# Tuning a helical minibinder against a ParE-like toxin

The surface this binder covers is a patch of hydrophobic side chains on the target's helices and a neighboring strand, bordered by lysines and other polar residues. The target is a ParE-like toxin domain protein from a type II toxin-antitoxin system of Alicyclobacillaceae.

Target sequence: MNTYSVKFTKQAEKDFLRLDNVVKKHAAKAFMKLQADFNAGHTLSGSLGGVRSLEFSAPGGDYRAAYVVDGGDCLIFLVGSHENFYKEAERRYRSSVSLLKKRDRL

Starting binder, 67 residues: MPSEVPTQETILRIIADRLRRELRAARRSGRMSGDPAAYERRVARRYRDVVEMPVGAFRREVRRLLQ

Predicted complex (target, then binder):
């Protein structure tokens, strides 16, 4: 298995820090799985073509992290509950991810 | 060249950056004047279970990242 660097946008860092600590624990485990396998999440379609969703469960419900794969990086740009996840992922993907991909290439 | 950073270290850095901001704010307000080490331990305990490491190792890594 190839190893990937897991990276976060500033918005995704804030998302992670806002989670309850027990949920953060489950999220951290999920992110470590992503380092071993970028396919741990599944691809999305439509306006989110090229985005992947990493799903994990925690006390209180189901959670998801949206990420893109670029070179050796998995860039997480959203972490949250499954409610309205796709709407928020679309909003963030349009507004900030392309700028961060340009910065990462530099 | 991109450097490969373990995911656990990335998560610890996110936590350490938050802790650094909290500690700086507490220092500016004078709320650490009694026992800064006790305050630091209390703040760090909030996050130690997130990365599932021994308490001593967690505290060492957070202190390293806060330098």
């Amino acid at each position: 298995m190839n190893t990937y660097s897991v990276k976060f946008t500033k918005q995704a860092e804030k998302d992670f820090l806002r989670l309850d600590n027990v949920v953060k624990k489950h999220a951290a485990k999920a992110f470590m799985k992503l380092q071993a396998d970028f396919n741990a999440g599944h691809t999305l379609s439509g306006s989110l073509g090229g985005v992947r969703s990493l799903e994990f469960s925690a006390p209180g419900g189901d959670y998801r992290a949206a990420y893109v794969v670029d070179g050796g990086d998995c860039l997480i740009f959203l972490v949250g509950s499954h409610e309205n996840f796709y709407k928020e992922a679309e909003r963030r993907y349009r507004s900030s991810v392309s700028l961060l991909k340009k910065r990462d290439r530099l | 060249m991109p450097s490969e950073v373990p995911t656990q270290e990335t998560i610890l850095r996110i936590i350490a950056d938050r802790l650094r901001r909290e500690l700086r704010a507490a220092r500016r307000s004078g709320r650490m004047s009694g026992d800064p080490a006790a305050y630091e331990r209390r703040v760090a305990r909030r996050y130690r279970d997130v990365v599932e490491m021994p308490v001593g190792a967690f505290r060492r890594e957070v202190r390293r990242l806060l330098q």

The binder's first helix lies across the patch, while its second helix and the loop after it meet the target's Asn21, Lys24, Lys25 and Lys29. All structures and binding effects here come from computation, not experiment. Each mutant is compared with the parent sequence, meaning the best design up to that point.

## The second helix at the polar rim

V50W is predicted to impair binding severely. In the parent sequence, Val50 on the binder's second helix rests against the target's Lys24, whose long hydrocarbon stem can support nonpolar packing. The mutant has no reliable modelled pose, so any explanation is an inference, but the indole ring may be too large for the space. Valine stays.

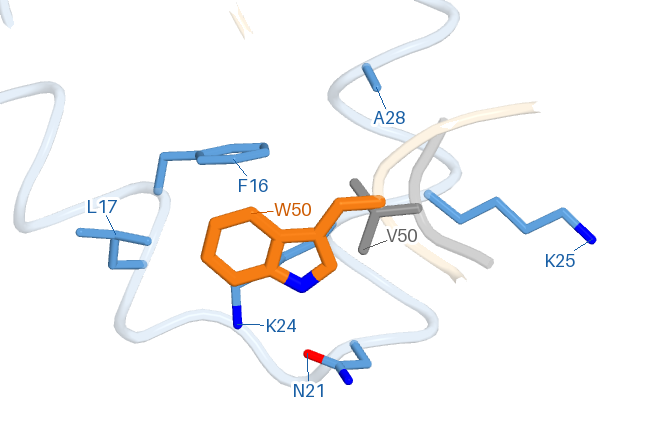
V50W laid onto the parent's pose, with the old side chain in gray, the new one in orange, and target residues including Asn21, Lys24 and Lys25 in blue. Only one of the repeated predictions is pictured each time, with dashes for its possible hydrogen bonds; the discussion ignores those that don't recur across predictions.

With R46N, computed binding goes down sharply. The binder's Arg46, a turn earlier on the same helix, makes a backbone hydrogen bond with the target's Asn21, and the mutant cannot be placed with confidence. Asparagine can also hydrogen-bond, but it lacks arginine's reach and charge, either of which may matter here. The mutation is dropped.

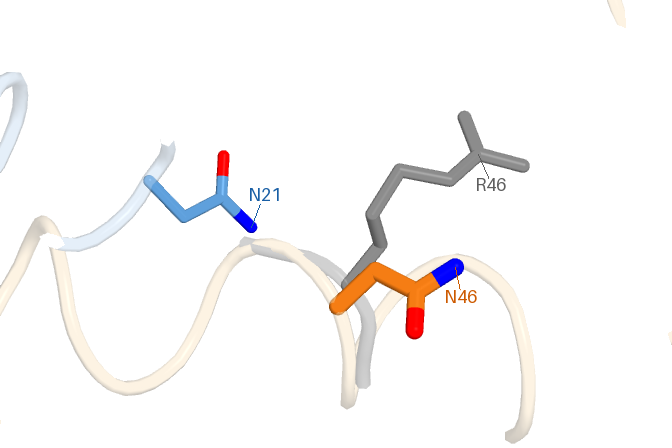
R46N superimposed on the parent's pose beside the target's Asn21.

## The first helix on the hydrophobic patch

I11V is predicted to destabilize the complex greatly. Ile11 of the binder's first helix packs against the target's Phe16 and Ala28, whereas the valine mutant finds no dependable pose. Valine is only one carbon smaller, which suggests that this site needs to be filled closely. Ile11 is retained.

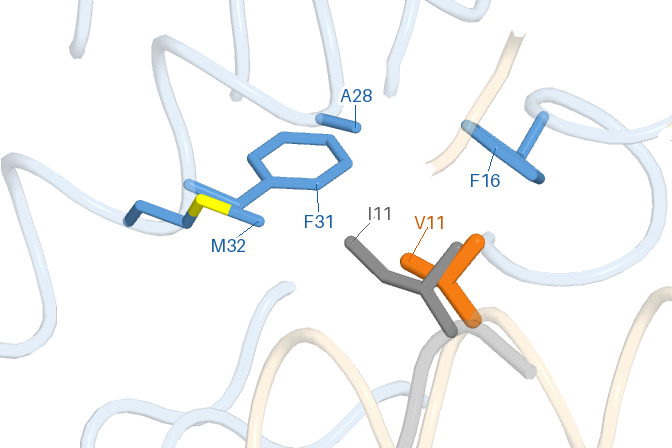
I11V among the target's Phe16, Ala28, Phe31 and Met32.

Predicted binding is also much reduced by I14F. The binder's Ile14 touches the target's Phe8, Glu13 and Leu17, and no convincing complex emerges with phenylalanine in its place. Both residues are hydrophobic, so shape is the likelier problem: a broad, rigid ring may not fit where a branched chain does. The parent sequence stands.

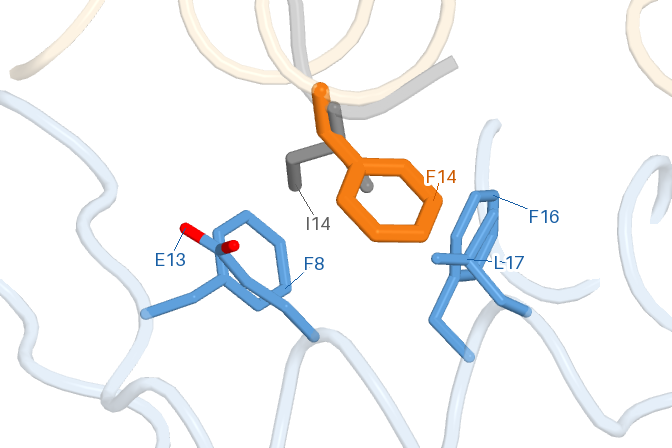
I14F overlaid on the parent's pose with the target's Phe8, Glu13, Phe16 and Leu17.

T10I is predicted to diminish binding, though less drastically. The binder's Thr10 leans on the target's Phe8 in the strand. Isoleucine might seem a natural partner for an aromatic ring, yet the mutant's placement is uncertain, perhaps because of the added bulk or the missing hydroxyl. Threonine is kept.

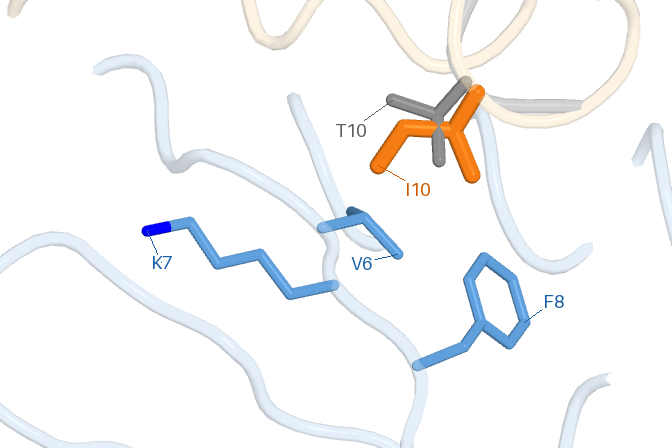
T10I laid onto the parent's pose next to the target's Val6, Lys7 and Phe8.

## Around the edges of the patch

For Q8R+V50W, computed binding falls steeply. The binder's Gln8, on the first helix, ordinarily lies against the target's Met32, as Val50 does against Lys24, but the double mutant has no trustworthy pose. V50W was already very damaging alone, so the result shows only that Q8R does not rescue it. Neither is carried forward.

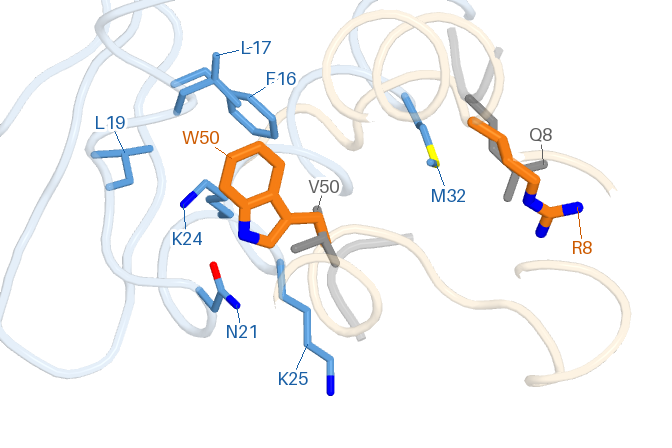
Q8R+V50W overlaid on the parent's pose, with target residues including Lys24, Lys25 and Met32.

E52G is predicted to destabilize the complex badly. Glu52, in the loop after the binder's second helix, packs against the target's Lys25 and forms salt bridges with Lys25 and Lys29. Glycine offers neither charge nor a side chain and makes a loop more flexible, any of which could explain why no clear pose is found. Glu52 remains.

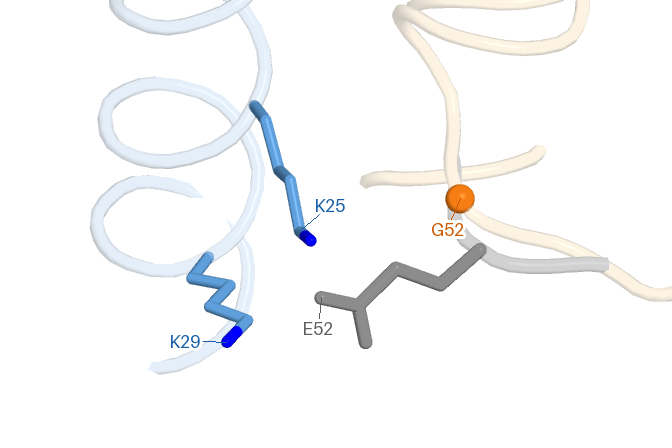
E52G superimposed on the parent's pose near the target's Lys25 and Lys29.

I15L is predicted to improve binding. Ile15 on the binder's first helix has no consistent contact with the target, but leucine reaches the target's Phe16, and the binder's Ile11 gains packing against the target's Phe31. Leucine branches one carbon farther from the backbone, which probably puts the same bulk within reach of the patch, and it generally suits helices well. This mutant becomes the parent sequence.

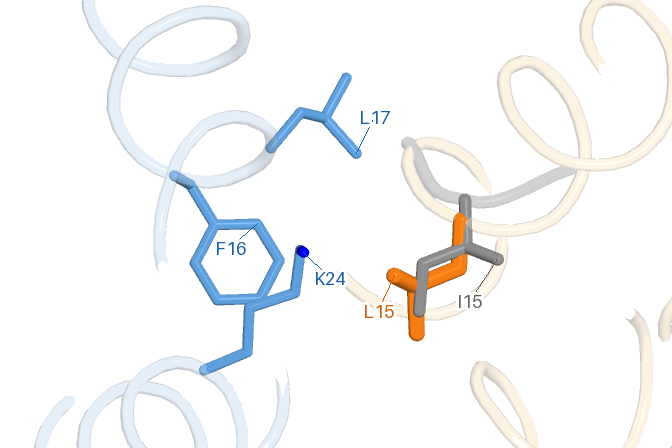
I15L with the target's Phe16, Leu17 and Lys24.

When R18D is added, computed binding goes up by a large margin. Arginine and aspartate at this first-helix position both lie against the target's Leu17, and the new contact appears elsewhere, between the binder's Ile11 and the target's Met32. The local contacts do not explain so large an effect. One plausible reason is that a negative charge is more welcome than a positive one near this lysine-rich surface. The parent sequence now carries I15L+R18D.

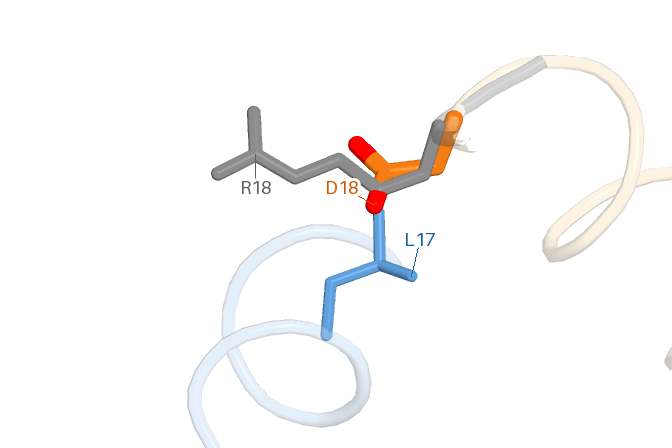
R18D beside the target's Leu17.

## The rim and the strand side

V50F is predicted to diminish binding greatly. The binder's Val50 still rests on the target's Lys24 in the updated parent sequence, and phenylalanine leaves the complex without a credible pose. Together with the tryptophan result, this suggests there is too little room for an aromatic ring. The mutation is discarded.

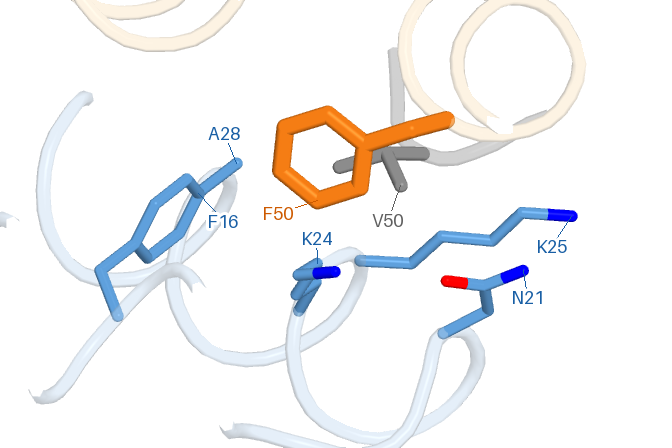
V50F among the target's Phe16, Asn21, Lys24, Lys25 and Ala28.

Predicted binding is reduced for T10V+R46Q. The binder's Val10 keeps the packing that threonine makes with the target's Phe8, while Gln46 only grazes the target's Asn21 and loses the backbone hydrogen bond. That loss is a tempting explanation, but neither mutation is tested alone, so the cost cannot be assigned. Both are set aside.

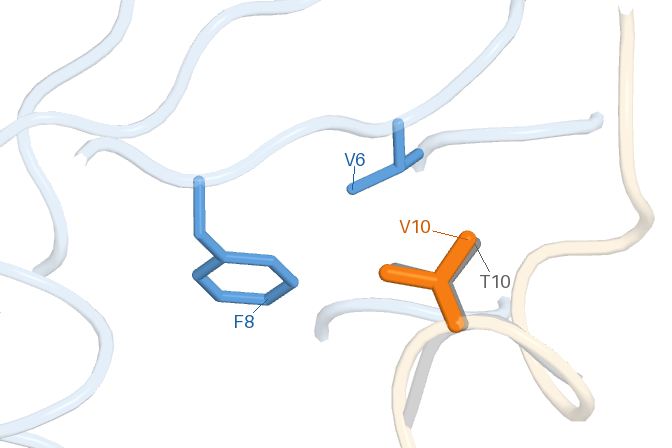
T10V next to the target's Val6 and Phe8.

Q8R+T10S is predicted to impair binding heavily. In the parent sequence, Gln8 and Thr10 meet the target's Met32 and Phe8 respectively, and the mutant has no well-defined placement. Serine lacks a methyl group that may help cover the ring, and arginine brings positive charge toward a basic target. Either or both could be responsible, and neither is adopted.

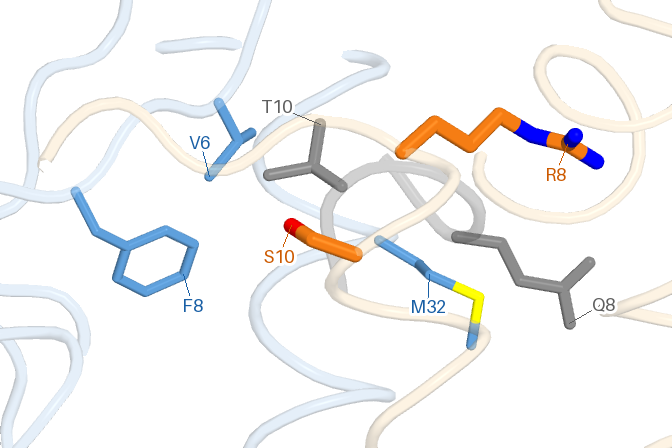
Q8R+T10S with the target's Val6, Phe8 and Met32.

With T7V, computed binding drops a long way. Thr7, near the start of the binder's first helix, packs against the target's Val6, Phe31, Met32 and Gln35 and is hydrogen-bonded to Gln35. The mutant is modelled in a different pose, where Val7 makes a backbone-to-backbone hydrogen bond with the target's Val6 and touches Val6, Lys7, Phe8 and Phe31. Valine has almost the shape of threonine but no hydroxyl, so the polar link to Gln35 probably helps position the helix. Thr7 stays.

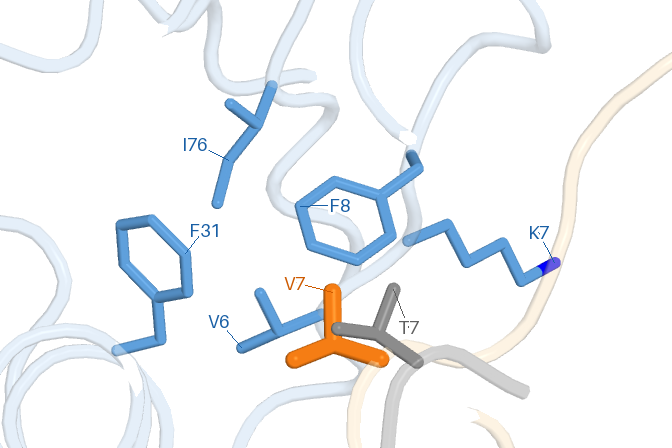
T7V, with the parent laid onto the mutant's pose, near the target's Val6, Lys7, Phe8, Phe31 and Ile76.

## Charged and nonpolar contacts along the target's helices

E52Q is predicted to destabilize the complex substantially. The binder's Gln52 still lies against the target's Lys25, but the salt bridges to Lys25 and Lys29 disappear, and the binder's Ile11 loses touch with the target's Met32. Because glutamine preserves glutamate's size, this mutant points to the negative charge more clearly than the glycine mutant does. Glutamate is retained.

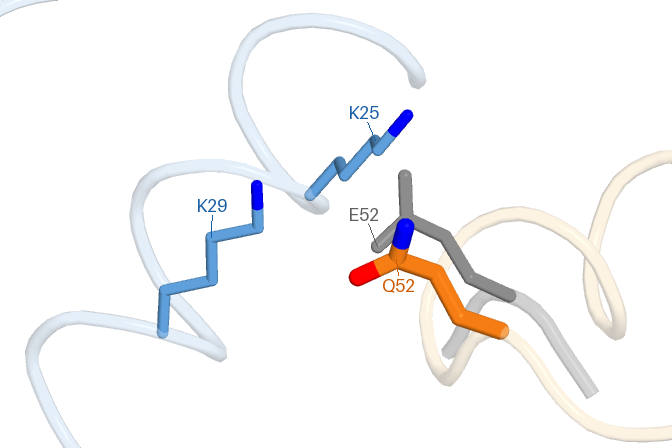
E52Q with the target's Lys25 and Lys29.

Predicted binding is far lower with V50S. Serine replaces the valine that packs against the target's Lys24, and no reliable pose results. Crowding is unlikely with so small a residue, which more probably offers too little nonpolar surface. With both larger aromatic residues and a smaller polar one disfavored, the site appears to need a compact hydrophobic group, and Val50 is kept.

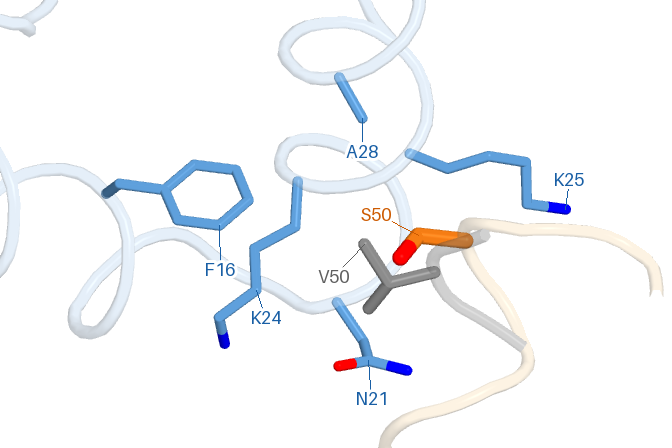
V50S laid onto the parent's pose, with target residues including Asn21, Lys24 and Lys25.

D17R+R48A is predicted to boost binding. Asp17 on the binder's first helix has no lasting target contact, whereas Arg17 forms a salt bridge with the target's Glu13. Position 48 on the second helix makes no steady contact as either arginine or alanine. Elsewhere, the binder's Glu52 gives up its salt bridge to the target's Lys25. The new ion pair is the most visible explanation, but R48A may contribute by offsetting the added positive charge, and the two effects are not separated. Both mutations join the parent sequence.

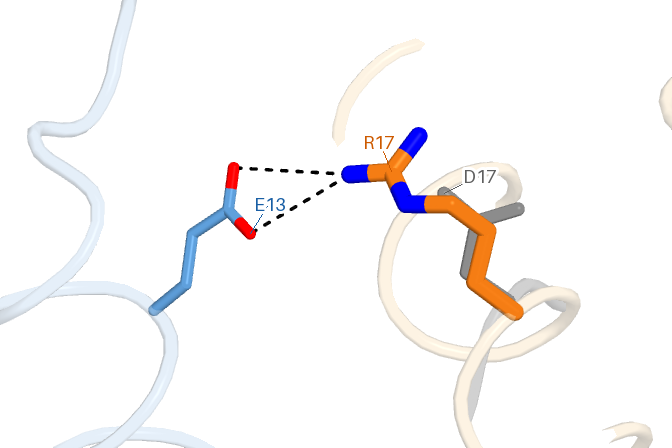
D17R beside the target's Glu13.

With I11W, computed binding goes down dramatically. The binder's Ile11 now sits among the target's Phe16, Ala28, Phe31 and Met32, and the tryptophan mutant cannot be positioned with any certainty. The ring probably overfills a site that valine underfills, so the parent sequence is unchanged.

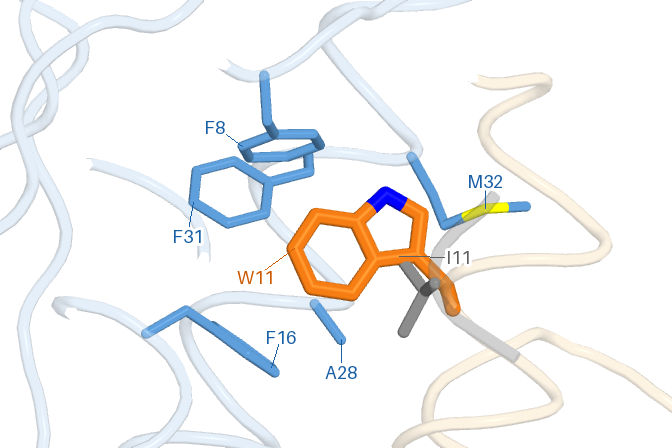
I11W among the target's Phe8, Phe16, Ala28, Phe31 and Met32.

## The interface as a whole

The highest-ranked design carries I15L+D17R+R18D+R48A, and its predicted binding is greatly improved over the start, with a confidently modelled interface.

Final binder: MPSEVPTQETILRILARDLRRELRAARRSGRMSGDPAAYERRVARRYADVVEMPVGAFRREVRRLLQ

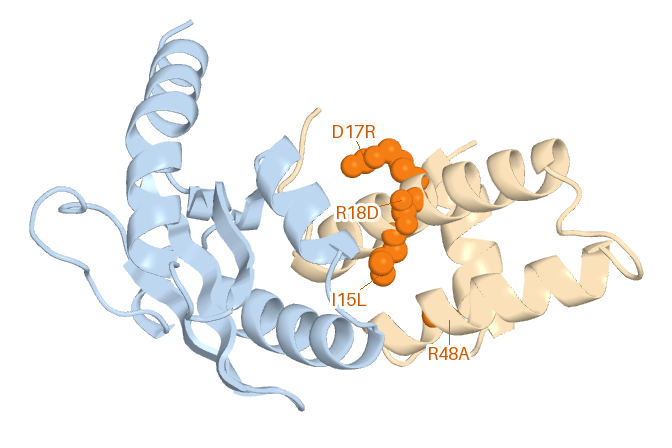
The final complex, with the target in pale blue, the binder in pale orange, and side chains that differ from the start as orange spheres.

Against this target, the predictions favor a first helix that lays closely fitted aliphatic side chains on the hydrophobic patch. The binder's Ile11, Ile14 and Leu15 all meet the target's Phe16, with Ile11 extending to Phe31 and Met32 and Ile14 to Phe8 and Leu17. Threonine is preferred at binder position 7, where it hydrogen-bonds with the target's Gln35, and at position 10, against the target's Phe8. On the second helix, the favored residues are a compact valine at 50 for the target's Lys24 and arginine at 46 beside the target's Asn21.

Around that core, the predictions favor charges matched to their surroundings. In the final model the binder's Glu52 pairs with the target's Lys29 and its Asp49 with Lys25. Aspartate is preferred to arginine at binder position 18, while arginine at 17, tested only alongside Ala48, reaches the target's Glu13. The changes to avoid, by these predictions, are aromatic rings at binder positions 11, 14 and 50, smaller side chains at 11, 46 and 50, and loss of the hydroxyl at 7 or the negative charge at 52.